# Reshaping a nanobody interface with NGK_2254

The target is the UPF0102 protein NGK_2254 from *Neisseria gonorrhoeae*.

Target sequence: MRLNHKQGTAGEDAALAFLQSQGCTLLARNWHCAYGEIDLIVKNGGMILFVEVKYRKNQRFGGAAYSISPSKLLKLQRSVEYYLQQNRLTNVPCRLDAVLIEGNRPPEWIKNITG

Starting nanobody (VHH): QVQLVESGGGLVQAGDSLRLSCAASGRTLYLPARAWFRQAPGKEREFVAAINWRDGSTYYADSVRGRFTISKDNAKNTVNLRMNSLKSEDTAIYYCAAAILLSEGLVSRPEFYNYWGQGTQVTVSS

Here is the predicted structure of the unmutated complex.
Amino acid sequence: MRLNHKQGTAGEDAALAFLQSQGCTLLARNWHCAYGEIDLIVKNGGMILFVEVKYRKNQRFGGAAYSISPSKLLKLQRSVEYYLQQNRLTNVPCRLDAVLIEGNRPPEWIKNITG
Amino acid sequence: QVQLVESGGGLVQAGDSLRLSCAASGRTLYLPARAWFRQAPGKEREFVAAINWRDGSTYYADSVRGRFTISKDNAKNTVNLRMNSLKSEDTAIYYCAAAILLSEGLVSRPEFYNYWGQGTQVTVSS
């Protein structure tokens, strides 16, 4: 059971609002399948974005762009494939992104976290 | 359902050139990562080359750099591998692979790719 609902819900709400202000449309939220879970799935133009919401007190990405671990990327790729097949989405470009929520700072949109 | 079909393999002499092609059909998914792998007898499948379909960036294993060229044909949804100056150690089954995501850090990892062709044999004799 995830009990970090105040910080998690507020941060996820902020991330979604930010993405919507940038022209994204919500497709799914807290989506789950046998291979894993995805925080936000949004459409941006002709692309579907699979978005991870990250919470940090301090920025700790010294010099390197935010990136996802190889093992998590492989699981997410299977989840992405499952989502596309379940929703019969064909010939649609996809990307994995993150939105960083750090205290009261504006959300930071990190595009293409697959490295 | 996505199908990858390789063609162009065969028997050639050392120093010859070959061109492999991989056509993607099914049109069900956008496949921005495309690659060639090969497997020689008794060895693990190894990375040869990859192309980022979105921006055209290419990646090569050191053993083939400067001799092999990966390219794409958008109209035919086809990825090609031009192999020049072939050596006996290039003998292998060559596999086309594709993935639904892009990752430069994982481009050489076989487990990153969702779809695989059946393979085409390339044999280079002395």

The target site combines a helical face (Pro70 to Gln85), a loop leading into a strand (Thr90 to Leu96), and the chain's end (Thr114, Gly115). The binder's CDR1 loop lies against the target loop, while CDR3 reaches the helix, strand and tail.

All structures and binding outcomes here come from computation, not measurement. Numbering is sequential along each chain, with no antibody scheme. Residues belong to the binder unless marked as the target's. Each mutant is built on the running best, initially the starting design.

## Glu111→Asp/Asn114→Tyr

In CDR3, Glu111 rests against target Leu74, while Asn114 touches target Gln77 and hydrogen-bonds to target Glu81. The modelled interface deteriorates sharply, leaving no reliable binding arrangement. Tyrosine may crowd the helix, or the shorter aspartate may fall out of reach.

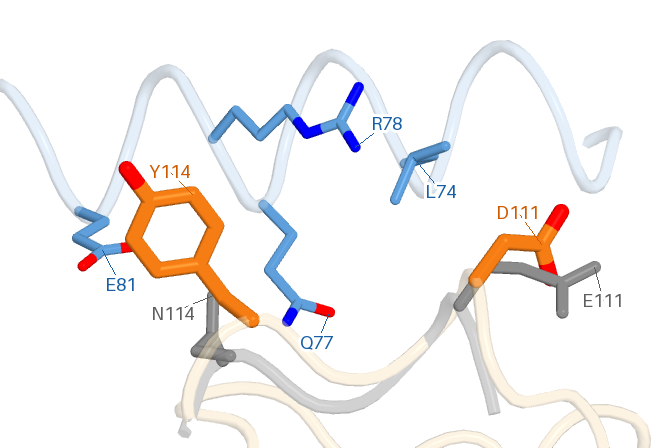
Glu111→Asp/Asn114→Tyr, with old side chains in gray, new ones in orange, and target Leu74, Gln77, Arg78 and Glu81 in blue. Only one of the repeated predictions is pictured each time, with dashes for its possible hydrogen bonds; the discussion ignores those that don't recur across predictions.

## Arg27→Gly/Leu101→Val

Arg27 in CDR1 grazes target Thr90. Leu101 in CDR3 nestles among target Gln77, Cys94 and Leu96, its backbone hydrogen-bonding to that glutamine. With both swaps, the modelled interface deteriorates badly, and placement becomes uncertain. Valine may be too short to reach the strand, and glycine may loosen CDR1.

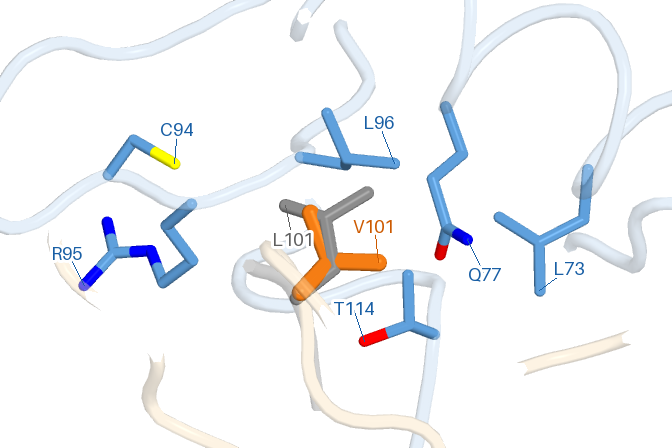
Leu101→Val beside target Gln77, Cys94 and Leu96.

## Pro32→Ala/Glu104→His

Pro32 in CDR1 has no consistent partner, and Glu104 in CDR3 only brushes target Gly115. The modelled interface improves, making this the running best.

Neither new side chain adds a contact, but Leu29 moves onto target Asn91 and Val92, while Tyr30 leaves that loop for target Leu84. Losing proline may free CDR1, and losing a negative charge may suit the target's terminal carboxylate.

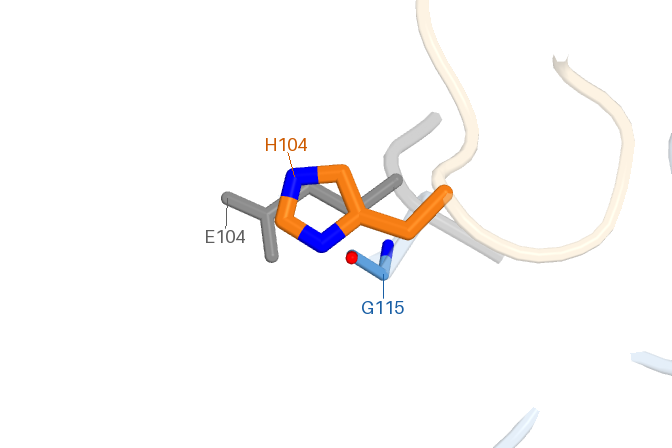
Glu104→His beside target Gly115.

## Thr28→Ser/Leu102→Trp

Thr28 in CDR1 now only skims target Thr90, and the backbone of Leu102 in CDR3 hydrogen-bonds to target Thr114. The modelled interface improves, so both swaps are kept.

Ser28 recovers the starting design's backbone hydrogen bond to target Asn91. Tyr30 returns to target Asn91 and Val92, and Leu29 to target Leu84. Trp102 simply retains the backbone bond. Reseating CDR1 may explain the gain, though either swap could be responsible.

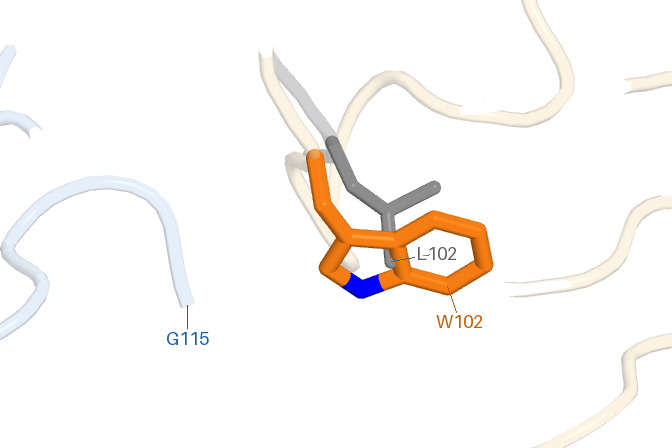
Leu102→Trp near target Gly115.

## Ser103→Asn/Arg109→Asp

In CDR3, Ser103 sits against target Thr114 and hydrogen-bonds to its backbone, while Arg109 just reaches target Pro70. Here the modelled interface deteriorates greatly.

Asn103 keeps the bond and adds contact with target Leu73, but the binder shifts and Phe112 loses its packing against target Gln77. Asp109 finds no lasting partner. Extra bulk at 103 or the charge reversal may displace the loop.

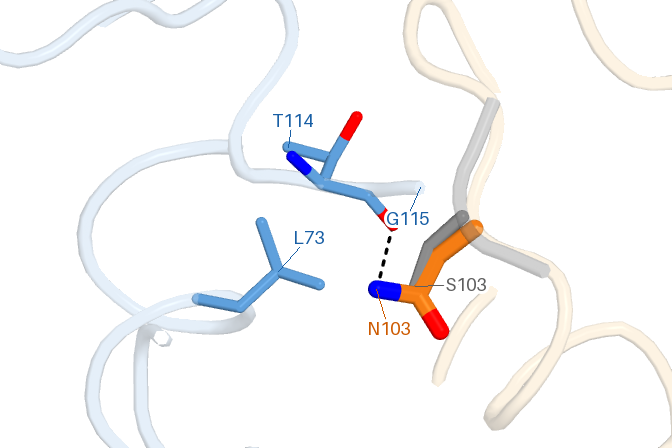
Ser103→Asn with target Leu73, Thr114 and Gly115.

## Ser28→Gln/Ala32→Gln/Leu106→Gln

Ser28 shares a backbone hydrogen bond with target Asn91, Ala32 has no steady contact, and Leu106 in CDR3 covers target Pro70 and Leu73. The modelled interface improves, and this mutant becomes the running best.

Gln28 keeps the bond and leans on target Thr90, Gln32 hydrogen-bonds to the backbone of target Cys94, and Gln106 retains leucine's partners. Arg27 gains target Gln85, Leu29 leaves target Leu84, and Phe112 moves its packing from target Leu74 and Gln77 to target Leu73. Glutamine's reach and polar tip plausibly help CDR1, although no swap is tested alone.

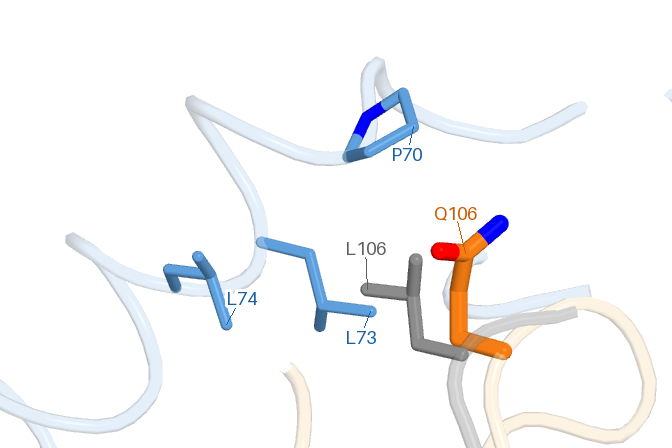
Leu106→Gln beside target Pro70, Leu73 and Leu74.

## Glu111→Tyr/Phe112→His

Glu111 lightly touches target Leu74. Its CDR3 neighbour Phe112 lies on target Leu73, with a backbone hydrogen bond to target Gln77. The modelled interface deteriorates severely.

Tyr111 meets target Pro70 and Leu74, but His112 keeps only the backbone bond, and Ile100 loses its hold on target Gln77. Histidine is probably too polar to replace phenylalanine against leucine.

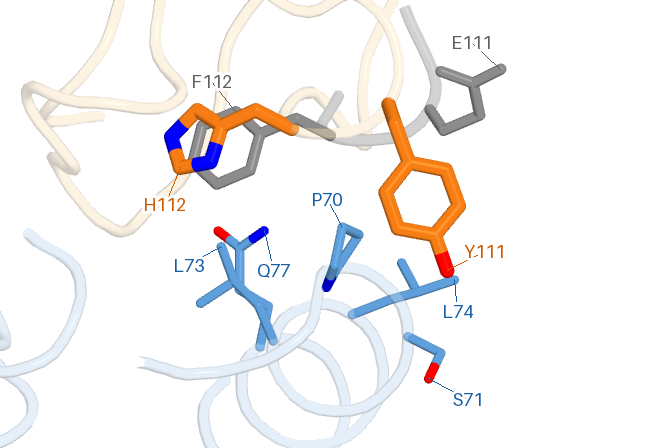
Glu111→Tyr/Phe112→His facing target Pro70, Leu73, Leu74 and Gln77.

## Ala99→Thr/Gln106→Leu

Ala99 in CDR3 grazes target Gln77, and Gln106 rests on target Pro70 and Leu73. In this mutant the modelled interface deteriorates.

Leu106 keeps the same partners. Thr99 touches and hydrogen-bonds to target Gln77, while the Ile100 backbone loses its bond to that residue. The new hydroxyl may compete with an existing interaction.

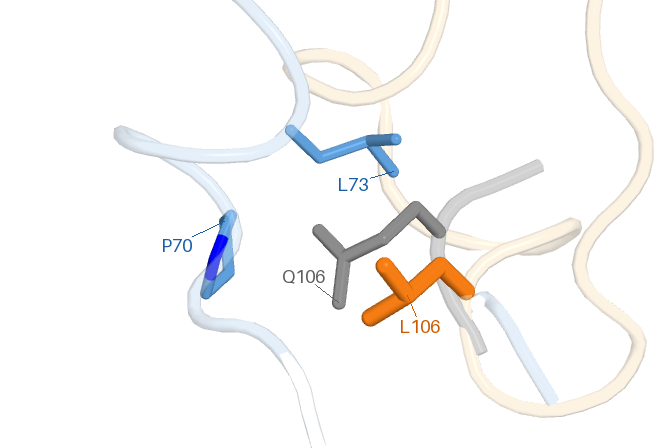
Gln106→Leu against target Pro70 and Leu73.

## Arg27→Gln/Ile100→Asn/Phe112→Leu

Arg27 now forms a salt bridge with target Glu81 and touches target Gln85. Ile100 in CDR3 spans target Gln77, Val80 and Glu81, and Phe112 covers target Leu73. The modelled interface deteriorates steeply, with no dependable placement. Removing a charge and nonpolar surface together probably leaves too little to hold the helix.

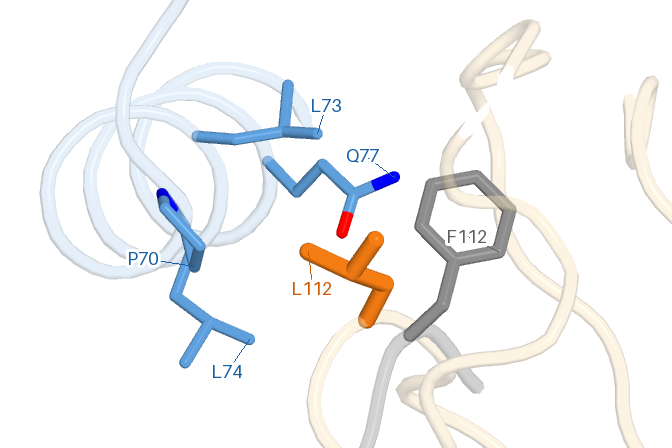
Phe112→Leu near target Leu73, Leu74 and Gln77.

## Leu101→Val/Ser103→Phe

Leu101 reaches target Cys94 and Leu96, while Ser103 bonds to the backbone of target Thr114. Changing both makes the modelled interface deteriorate drastically, and no convincing arrangement emerges. Both Val101 mutants fare alike, casting suspicion on the shorter side chain, but phenylalanine also removes serine's hydroxyl.

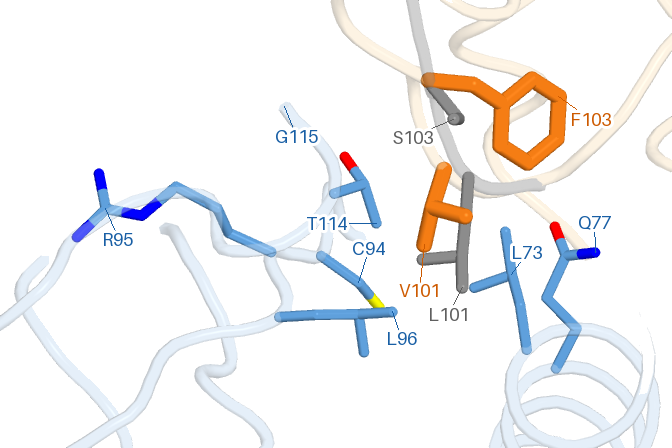
Leu101→Val/Ser103→Phe with target Gln77, Cys94, Leu96 and Thr114.

## Tyr30→Leu/Ser103→Asp

Tyr30 in CDR1 lies across target Asn91, Val92 and Pro93, and Ser103 engages target Thr114. The modelled interface deteriorates heavily, leaving the new contacts uncertain. Leucine lacks the flat ring that suits proline, and aspartate may be repelled by the target's terminal carboxylate.

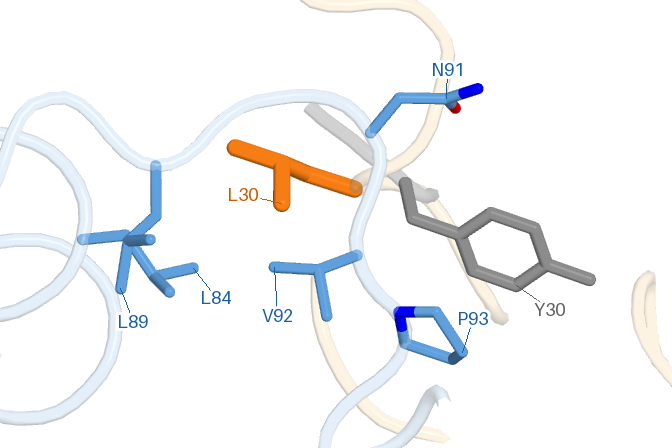
Tyr30→Leu, overlaid on the running best's pose, near target Asn91, Val92 and Pro93.

## Leu101→Tyr/Gly105→Ser

Leu101 sits between the target's helix and strand, and Gly105 in CDR3 brushes target Gly115. The modelled interface deteriorates by a wide margin.

Tyr101 adds target Leu73, Val80 and Thr114 as neighbours but loses the backbone bond to target Gln77. Ser105 only skims the tail. The binder shifts, separating Arg27 from target Gln85 and Gln28 from target Thr90. The larger ring may wedge it out of position.

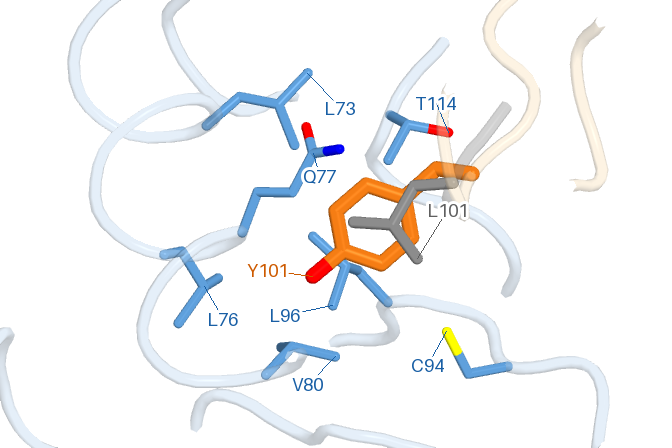
Leu101→Tyr among target Leu73, Gln77, Val80, Cys94 and Leu96.

## Tyr30→Met/Leu101→Glu

Tyr30 covers target Asn91 to Pro93, and Leu101 meets target Gln77, Cys94 and Leu96. The modelled interface deteriorates sharply, and the binder cannot be placed with confidence. Burying glutamate among largely nonpolar residues is probably costly, and methionine may replace the ring poorly.

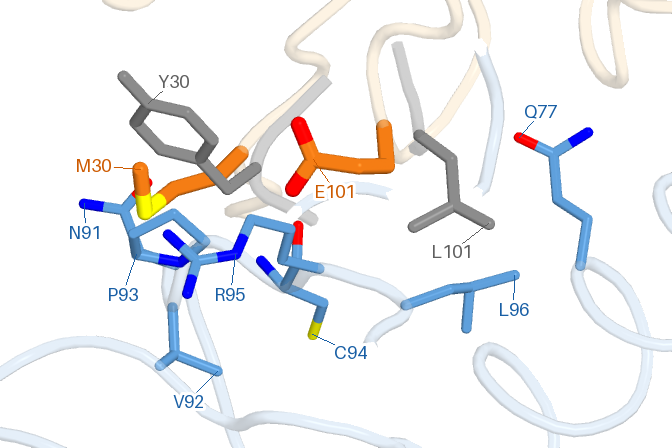
Tyr30→Met/Leu101→Glu, overlaid on the running best's pose, with target Gln77 and Asn91 through Leu96.

## Tyr30→Ser/Glu111→Asn

Tyr30 rests along the target loop, while Glu111 has only a glancing contact with target Leu74. With this pair, the modelled interface deteriorates.

Ser30 keeps target Asn91 but misses target Val92 and Pro93, and Asn111 remains peripheral. Packing is also lost between Ile100 and target Gln77, and between CDR2's Arg54 and target Met47. The missing ring seems the likelier cause.

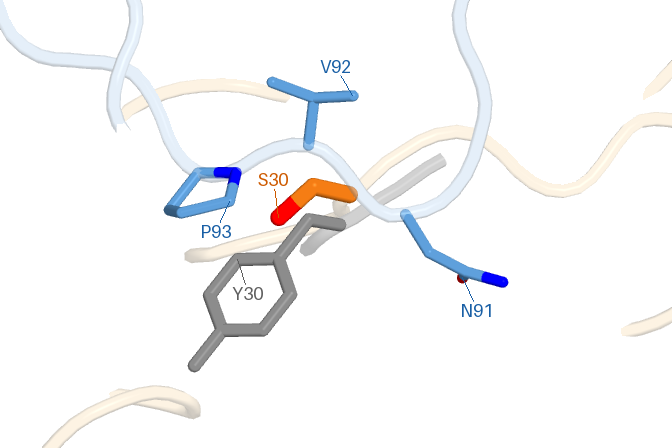
Tyr30→Ser beside target Asn91, Val92 and Pro93.

## Tyr30→Ser/Leu101→Tyr

Tyr30 and Leu101 contact adjoining parts of the target's loop and strand. The modelled interface deteriorates severely, with no trustworthy placement. The other Ser30 mutant suffers less, which suggests that tyrosine at 101 adds to the damage.

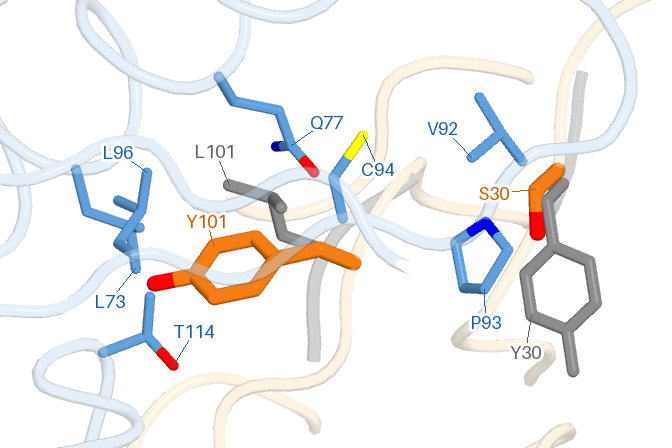
Tyr30→Ser/Leu101→Tyr, overlaid on the running best's pose, with target Gln77, Val92, Pro93 and Leu96.

## Trp102→Leu/Phe112→His

Trp102 bonds through its backbone to target Thr114, and Phe112 leans on target Leu73. The modelled interface deteriorates greatly.

Both positions keep their backbone bonds, but His112 leaves target Leu73. Leu29 and His104 gain packing against target Leu84 and Gly115, respectively, while CDR1 loses contacts with target Gln85, Thr90 and Cys94. Both His112 mutants lose the same leucine contact, implicating that swap without clearing Leu102.

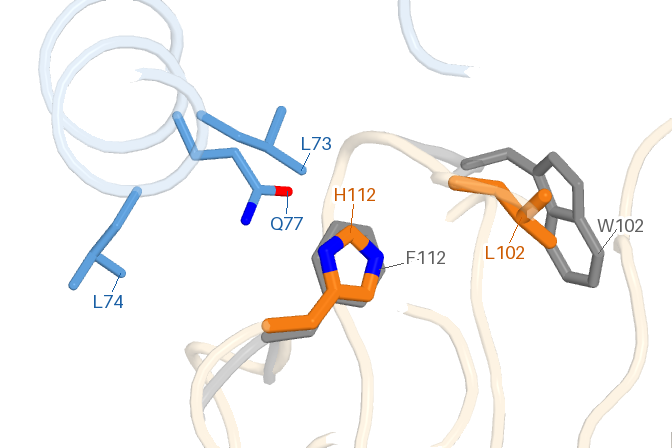
Trp102→Leu/Phe112→His with target Leu73, Leu74 and Gln77.

## The resulting design

The overall best carries Thr28→Gln/Pro32→Gln/Leu102→Trp/Glu104→His/Leu106→Gln. Its modelled interface improves greatly on the start and is predicted with confidence.

Final sequence: QVQLVESGGGLVQAGDSLRLSCAASGRQLYLQARAWFRQAPGKEREFVAAINWRDGSTYYADSVRGRFTISKDNAKNTVNLRMNSLKSEDTAIYYCAAAILWSHGQVSRPEFYNYWGQGTQVTVSS

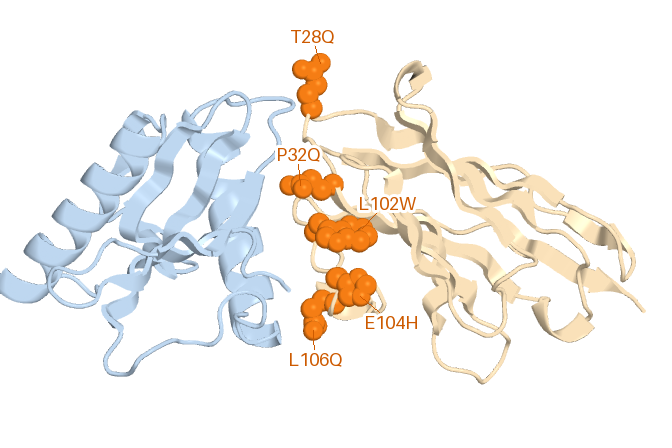
The whole complex, with the target in pale blue, the binder in pale orange, and side chains that differ from the start as orange spheres.

## What this target wants

Swaps always come in groups here, so preferences at single positions are inferences.

The predictions favor a closely fitted nonpolar centre: Ile100 against target Val80, Leu101 against target Cys94 and Leu96, and Phe112 against target Leu73. The backbones of these binder residues hydrogen-bond to target Gln77. Beside them, a small hydrogen-bonding serine at 103 suits target Thr114.

In CDR1, they favor an aromatic ring at 30 over target Val92 and Pro93, a positive side chain at 27 near target Glu81, and long polar side chains at 28 and 32 that reach target Thr90 and Cys94. Trp102 and His104 hold the target's tail through their backbones, so their side-chain roles are less clear.

The predictions argue against shortening, enlarging or charging Leu101, adding bulk or charge at 103, and replacing Tyr30 or Phe112 with smaller side chains. They also disfavor new contacts gained at the expense of the backbone bonds to target Gln77.